# Mutations in an antibody Fv against a PadR family regulator

The target is a PadR family transcriptional regulator from Actinomycetes.

Target sequence, whose residues are cited without a chain prefix: MTKQRRSREGLARFGEPGALVLLALSDGPKHGYAITADVKEQTGMQLGPGTLYGSLSKLVDRGLIVALPSEERRRPYEITPAGREALAAHLESWSRVVSTGGRRLGWA

Starting Fv, with the heavy chain (HC) and light chain (LC) each numbered sequentially: VH: EVQLQQSGAELVRPGASVKLSCTTSGFDINFSIIHWVKQRPEQGLEWIGRLFVEYNYLKYDPKFQGKATITVDTSSNTAYLHLSSLTSEDTAVYYCDGELPRGHPYYWGPGTSVTVSS VL: DIVMTQSPSSLTVTTGEKVTMTCKSSQSFYSSSSTYSYITWYQQKPGQSPKLLIYWGSNRASGVPDRFTGSGSGTDFTLSISGVQAEDLAVYYCQNNYGLVHTFGAGTKLELK

Here is the predicted structure of the unmutated complex.
Amino acid sequence: MTKQRRSREGLARFGEPGALVLLALSDGPKHGYAITADVKEQTGMQLGPGTLYGSLSKLVDRGLIVALPSEERRRPYEITPAGREALAAHLESWSRVVSTGGRRLGWA
Amino acid sequence: EVQLQQSGAELVRPGASVKLSCTTSGFDINFSIIHWVKQRPEQGLEWIGRLFVEYNYLKYDPKFQGKATITVDTSSNTAYLHLSSLTSEDTAVYYCDGELPRGHPYYWGPGTSVTVSS
Amino acid sequence: DIVMTQSPSSLTVTTGEKVTMTCKSSQSFYSSSSTYSYITWYQQKPGQSPKLLIYWGSNRASGVPDRFTGSGSGTDFTLSISGVQAEDLAVYYCQNNYGLVHTFGAGTKLELK
């Protein structure tokens, strides 16, 4: 039963890495190194190369990002409209978690 | 090969509700976004809302909040549009539109005509 | 919500003419370096469902002739037909894919002289 729901958790399997890649691409196209740099700058998290390119491959397969024509072997990626919707879904879920957690911790 | 089939025309009375269906084939509905669009006679297109199926993430145009409810049954590959408290303003053709990750991203159904009359 | 304003509301043309219609958004669509935009164009002939024409600003859908070109950025978007044919007589709608509410423009009706 629990394994059955993992196919519905496709973007959940992308977890933090997939959502972080979408966040990095939300302000314009970037190649892999720039994605990693933006994720580190914005969140403090370091995406390893395997995790990064695994996430990119899955996001492309899901139509959430597109690969652009490469320039000197550096392939930029761009978020699609569906990718922006997926990012919005993640942001909304995270907002509920933060709101609930903050309330229970007495923050507001 | 991608197809969206919609339920047949509906003649309903004011105040009633109706549930329109959109059965999909040729893709995995779990990885799609299902949009619904309204078109009144000789009028333009109005986006009602969408369901991002994988995330169970709904968004509606505020004009349709409380009027429309979008659901899906993934086991039957069928999306639904429920319209409540029908009035003459709800007389329209209702289209489903599948947003997919492959090929061009938007595939439209043929529409379902809903007529609200006393 | 993003308002999409299409102009003109109608055009009357002769076959073979170049036609340009516009769609203006109430918000700038973010992308300082994007190779495509968040605009979709549809063609709707009388009695038919809308047909996808251009997606992501400039990508022609399968089977759409080369005479159809989508372009634009920021707030100003254009659909051009570089040699109108009789079968192109339709209403053309733009739709924003940038905001969370995917609003349509009111349409531009293309008529033959």

All structures and effects below come from a structural model and, though plausible, have not been checked by experiment.

## The CDR3 loops and the aromatic contacts

Design 1 introduces LC G99N and leaves predicted binding essentially unchanged, so the starting Fv remains the reference. Both glycine and asparagine only graze target Glu85. The pose shifts and trades contacts: HC Lys59 gains a salt bridge to Glu85, for example, while HC Ile33 leaves Ala82.

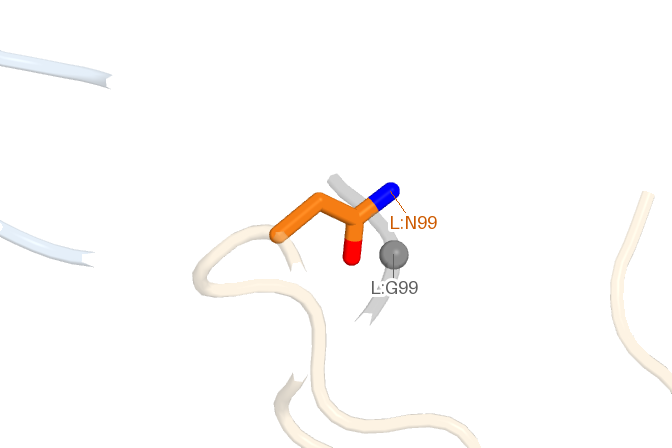
LC G99N, with the old binder laid onto the new pose, the old side chain gray and the new orange; target residues, blue in other close-ups, are too distant to appear. Each close-up shows one of several predicted models, with close polar atoms joined by dashes; the text follows the consensus of the predictions, so the two can differ.

Design 2 combines HC Y57L, LC W56Y and LC N97L, giving a large predicted loss. In the reference, HC Tyr57 lies against Ala88, Ala89 and Glu92, LC Trp56 covers Val66, Thr80 and Pro81, and LC Asn97 also meets Pro81. The mutant cannot be placed reliably on the target. Reduced aromatic surface is a possible cause, but the mutations cannot be judged separately.

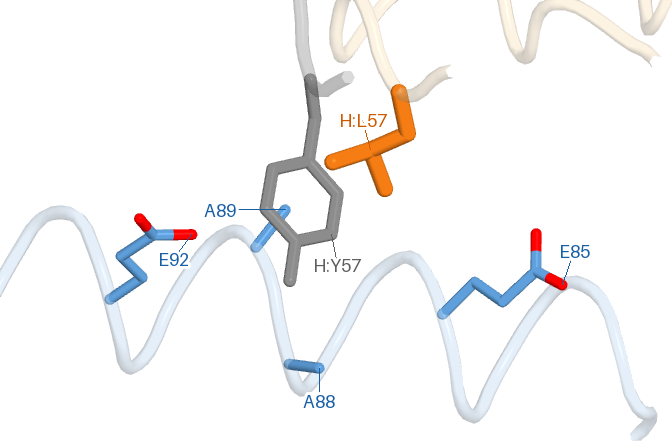
HC Y57L with target Glu85, Ala88, Ala89 and Glu92.

In design 3, HC F31S, F52G and E99N together produce a large predicted loss. HC Phe31 normally rests on Arg62 and HC Phe52 on Glu85 and Ala86, whereas HC Glu99 only brushes Pro81 and Ala82. No dependable binding mode emerges, perhaps because serine and glycine cannot fill the space the rings leave.

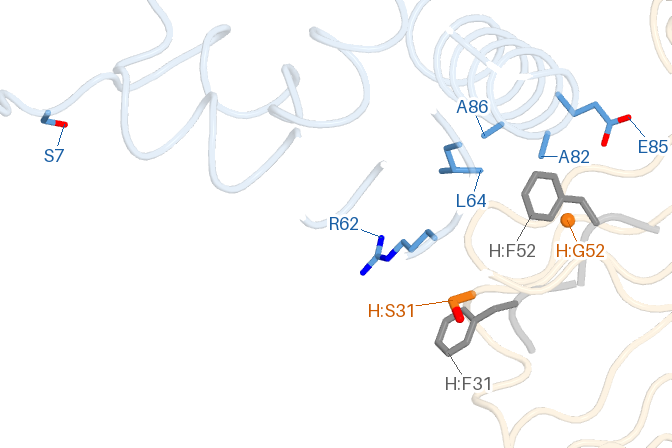
HC F52G and F31S with target Arg62, Leu64, Ala82, Glu85 and Ala86.

Design 4 carries HC I33M, F52Q and P101A, and the predicted loss is again large. The original side chains contact Ala82, the Glu85–Ala86 pair and Arg62, respectively, and the model finds no clear pose for their replacements. This design and the previous one both remove HC Phe52, which suggests, without proving, that its ring matters.

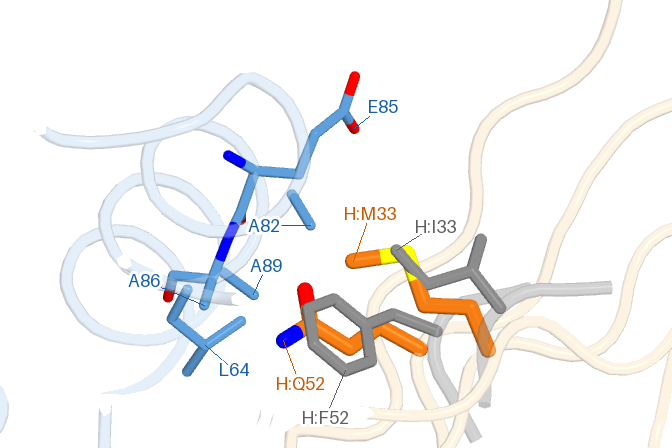
HC F52Q and I33M with target Leu64, Ala82, Glu85, Ala86 and Ala89.

HC E54M, Y55K and Y57M make up design 5, a large predicted loss. They remove the HC Glu54 salt bridge to Arg62, the HC Tyr57 ring, and the HC Tyr55 ring that lies on Ala86, Ala89 and His90 and hydrogen-bonds to the histidine. The complex is poorly defined, and flexible side chains may be weak substitutes for this combination of charge and flat surface.

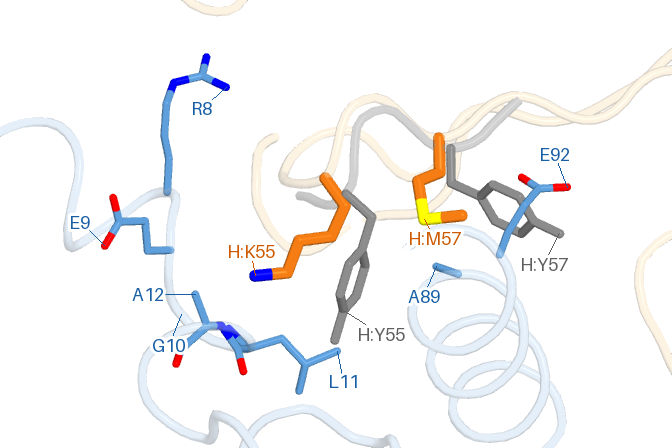
HC Y55K and Y57M, laid onto the earlier design's pose, with target residues including Leu11, Ala89 and Glu92.

## HC CDR2

Design 6, HC V53I, yields a predicted gain and becomes the reference. Neither residue keeps a steady contact with the target, and the one change noted elsewhere is that LC Tyr36 leaves Val66. The contacts do not explain the gain, although the extra methylene might support the loop next to HC Phe52.

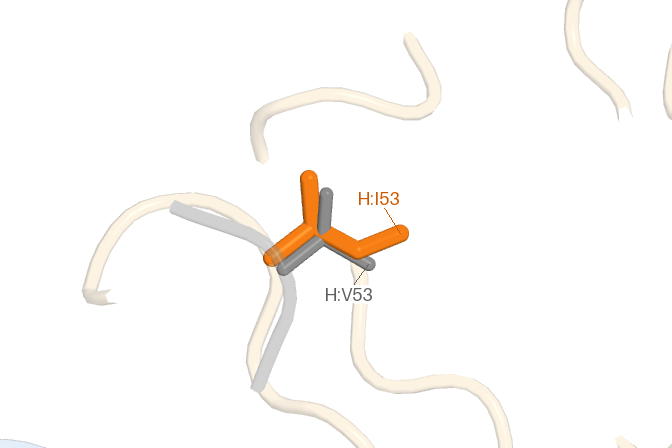
HC V53I, with no target residue near enough to be drawn.

With HC Y55N alone, design 7 shows a large predicted loss. Tyrosine spans Ala86, Ala89 and His90, whereas the asparagine mutant has no trustworthy pose. The small alanine side chains probably leave a shallow, nonpolar patch that a ring can cover and a short amide cannot.

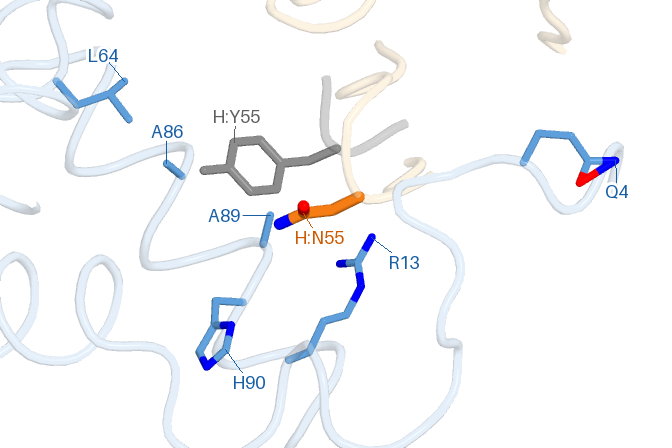
HC Y55N with target residues including Leu64, Ala86, Ala89 and His90.

For design 8, HC Y57I, the result is a large predicted loss. In the reference, the tyrosine covers Ala88, Ala89 and Glu92 and hydrogen-bonds to that glutamate. Isoleucine contacts Glu85 instead, and the pose shifts, taking HC Ile33 off Ala82 and HC Phe52 off Ala86. Hydrophobicity alone seems insufficient here without tyrosine's reach and polar tip.

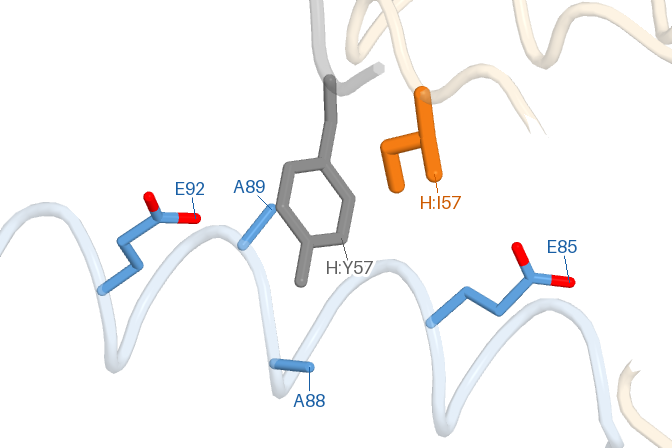
HC Y57I with target Glu85, Ala88, Ala89 and Glu92.

## HC CDR3 and LC CDR1

Design 9 pairs HC R102K with LC Y30S for a predicted gain, and both are carried forward. The arginine has no steady partner, but HC Lys102 lies against Asp61 and forms a salt bridge with it. LC Ser30 gives up the tyrosine's packing and backbone hydrogen bond at Asp27, while LC Thr35 comes to rest on Glu78. The new charge pair is a plausible contributor, though neither mutation is tested alone.

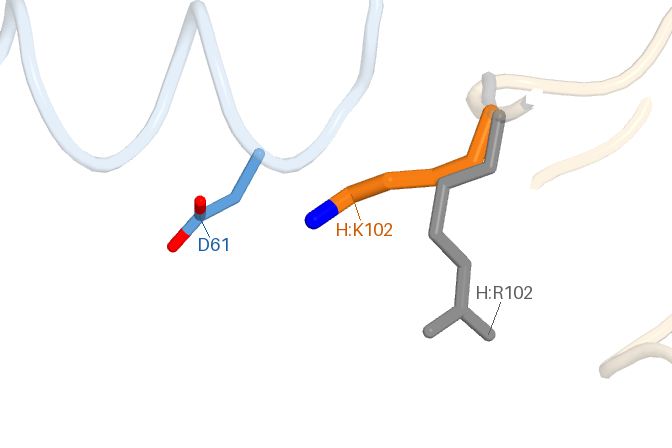
HC R102K with target Asp61.

Design 10 adds HC N56D, LC S31N and LC Y36I, a further predicted gain that makes it the reference. HC Asp56 and LC Asn31 hold no steady target contact, much like their predecessors. LC Tyr36 touches Glu78 and Pro81 and hydrogen-bonds to the backbone of Ile79 and Thr80. LC Ile36 instead fits against Glu78, Thr80 and Pro81, with a backbone hydrogen bond to Glu78. The compact side chain may seat the loop better on this strand, but the credit belongs to the set.

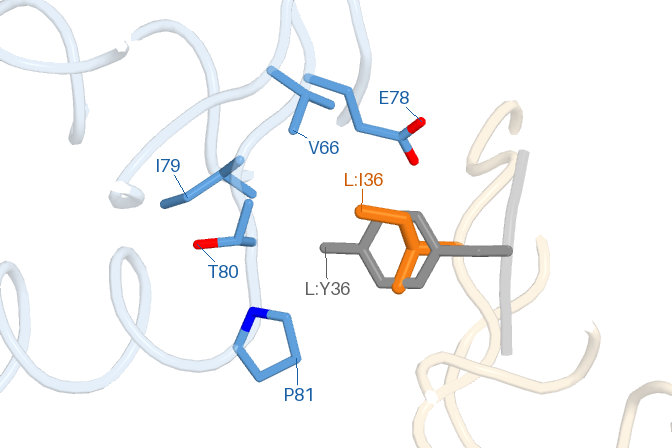
LC Y36I, with the old binder laid onto the new pose, beside target Val66, Glu78, Ile79, Thr80 and Pro81.

Design 11 makes the single mutation HC E99L and incurs a predicted loss. Glutamate and leucine both make only marginal contact with Ala82, so the interface offers no explanation. The glutamate may have a structural role within the Fv.

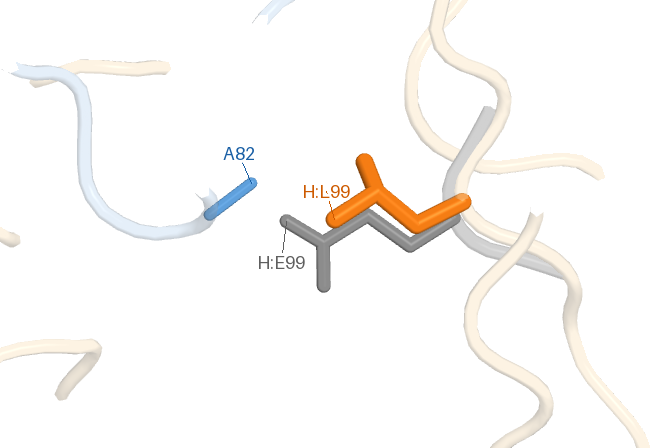
HC E99L with target Ala82.

## The target's Glu78 strand and the helix that follows

In design 12, HC Y57L and LC Y38E bring a large predicted loss. HC Leu57 merely grazes Glu85, abandoning the tyrosine's contacts with Ala88, Ala89 and Glu92, and the HC Lys59 salt bridge to Glu92 disappears. LC Glu38 stays on Pro81 and replaces ring packing on Arg84 with a salt bridge. The result resembles that of HC Y57I, although the LC mutation may contribute.

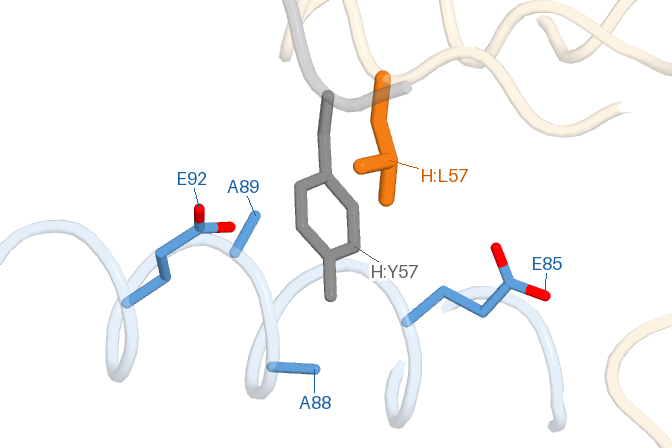
HC Y57L with target Glu85, Ala88, Ala89 and Glu92.

Design 13 joins HC I53T to LC I36R, and the model predicts a large loss. HC position 53 still has no steady target contact. LC Arg36 forms a salt bridge with Glu78 but lacks isoleucine's backbone hydrogen bond and its packing on Thr80 and Pro81. The pose shifts, and LC Thr35 loses its hydrogen bonds to Glu78. The charge pair may be a poor exchange for that close fit, or the smaller, polar threonine may unsettle HC CDR2.

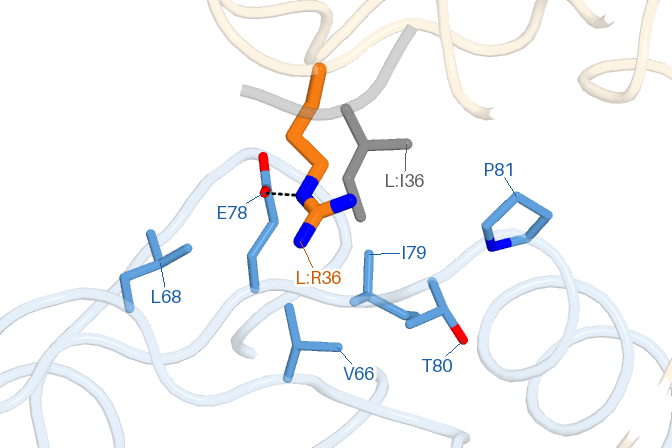
LC I36R with target Val66, Leu68, Glu78, Ile79, Thr80 and Pro81.

LC S34Y and Y98F leave design 14 level with the reference in predicted binding, and neither is kept. LC Ser34 only skims Pro29 and Glu78, whereas the tyrosine settles on Asp27 and Gly28. LC Phe98 preserves both the packing and the backbone hydrogen bond at Arg84, suggesting that the hydroxyl is dispensable. Elsewhere, LC Tyr38 gains a hydrogen bond to the Ile79 backbone and HC Lys59 loses its salt bridge.

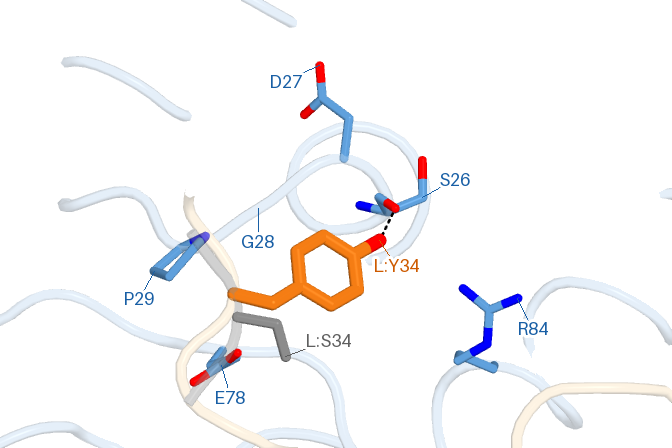
LC S34Y with target residues including Asp27, Gly28, Pro29 and Glu78.

Design 15, with HC Y55D and LC S34T, suffers a large predicted loss. HC Asp55 retains only a faint contact with Ala89 in place of the ring's coverage of Ala86, Ala89 and His90. LC Thr34 skims the same residues as serine. Given the HC Y55N result, removal of the ring is the likelier cause.

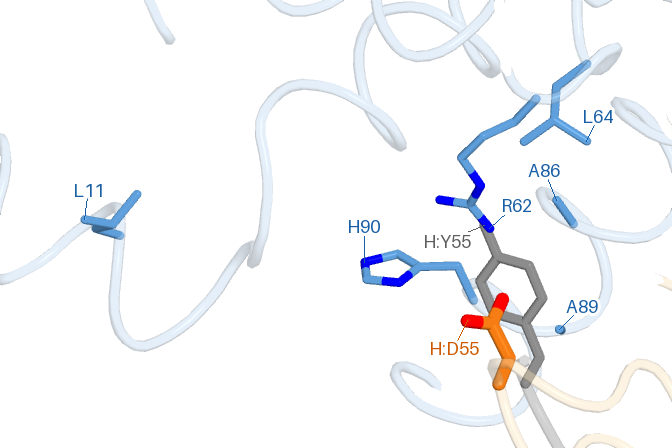
HC Y55D with target residues including Leu64, Ala86, Ala89 and His90.

Design 16 combines HC N30P and Y57R, resulting in a predicted loss. HC position 30 has no steady target contact before or after. HC Arg57 keeps Ala89 and forms salt bridges with Glu85 and Glu92, but leaves Ala88, and the shifted pose separates HC Phe52 from Ala86 and HC Lys59 from Glu92. Arginine's length and charge may partly stand in for tyrosine, since the loss is smaller than with isoleucine, though the proline complicates the comparison.

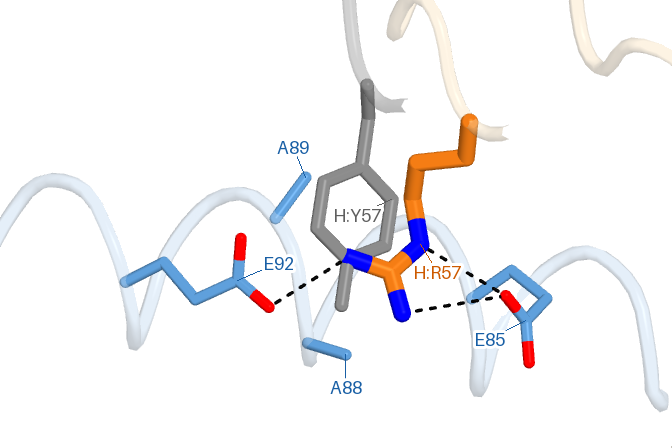
HC Y57R with target Glu85, Ala88, Ala89 and Glu92.

## The interface as a whole

Design 10 is the best overall, with a large predicted gain over the starting Fv and a well-defined modelled interface. It carries HC V53I, N56D and R102K together with LC Y30S, S31N and Y36I.

Final sequence: VH: EVQLQQSGAELVRPGASVKLSCTTSGFDINFSIIHWVKQRPEQGLEWIGRLFIEYDYLKYDPKFQGKATITVDTSSNTAYLHLSSLTSEDTAVYYCDGELPKGHPYYWGPGTSVTVSS VL: DIVMTQSPSSLTVTTGEKVTMTCKSSQSFSNSSSTISYITWYQQKPGQSPKLLIYWGSNRASGVPDRFTGSGSGTDFTLSISGVQAEDLAVYYCQNNYGLVHTFGAGTKLELK

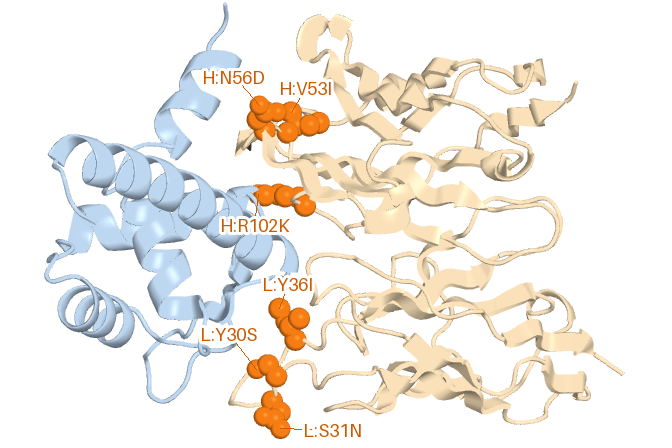
The final complex, with the target pale blue, the binder pale orange and the side chains that differ from the start as orange spheres.

The predictions favor aromatic coverage of the target's alanine-rich helix. The clearest cases are HC Tyr55 over Ala86, Ala89 and His90, and HC Tyr57 over Ala88, Ala89 and Glu92. HC Phe52, on Leu64, Glu85 and Ala86, and LC Trp56, on Val66, Thr80 and Pro81, also appear worth keeping, although both are changed only in combinations.

Around this core, the favored design pairs HC Arg50 with Glu85, HC Glu54 with Arg62, HC Lys59 with Glu92 and HC Lys102 with Asp61. It places a compact hydrophobic residue at LC 36, hydrogen bonds along Glu78, and rings at LC 38 and 98 against Arg84. At positions with little target contact, the model prefers isoleucine at HC 53 and glutamate at HC 99.

The predictions argue against short polar residues at HC 55, aliphatic residues at HC 57, and trading close packing for charge: every design that places a new salt bridge at HC 57, LC 36 or LC 38 shows a predicted loss, albeit alongside another mutation.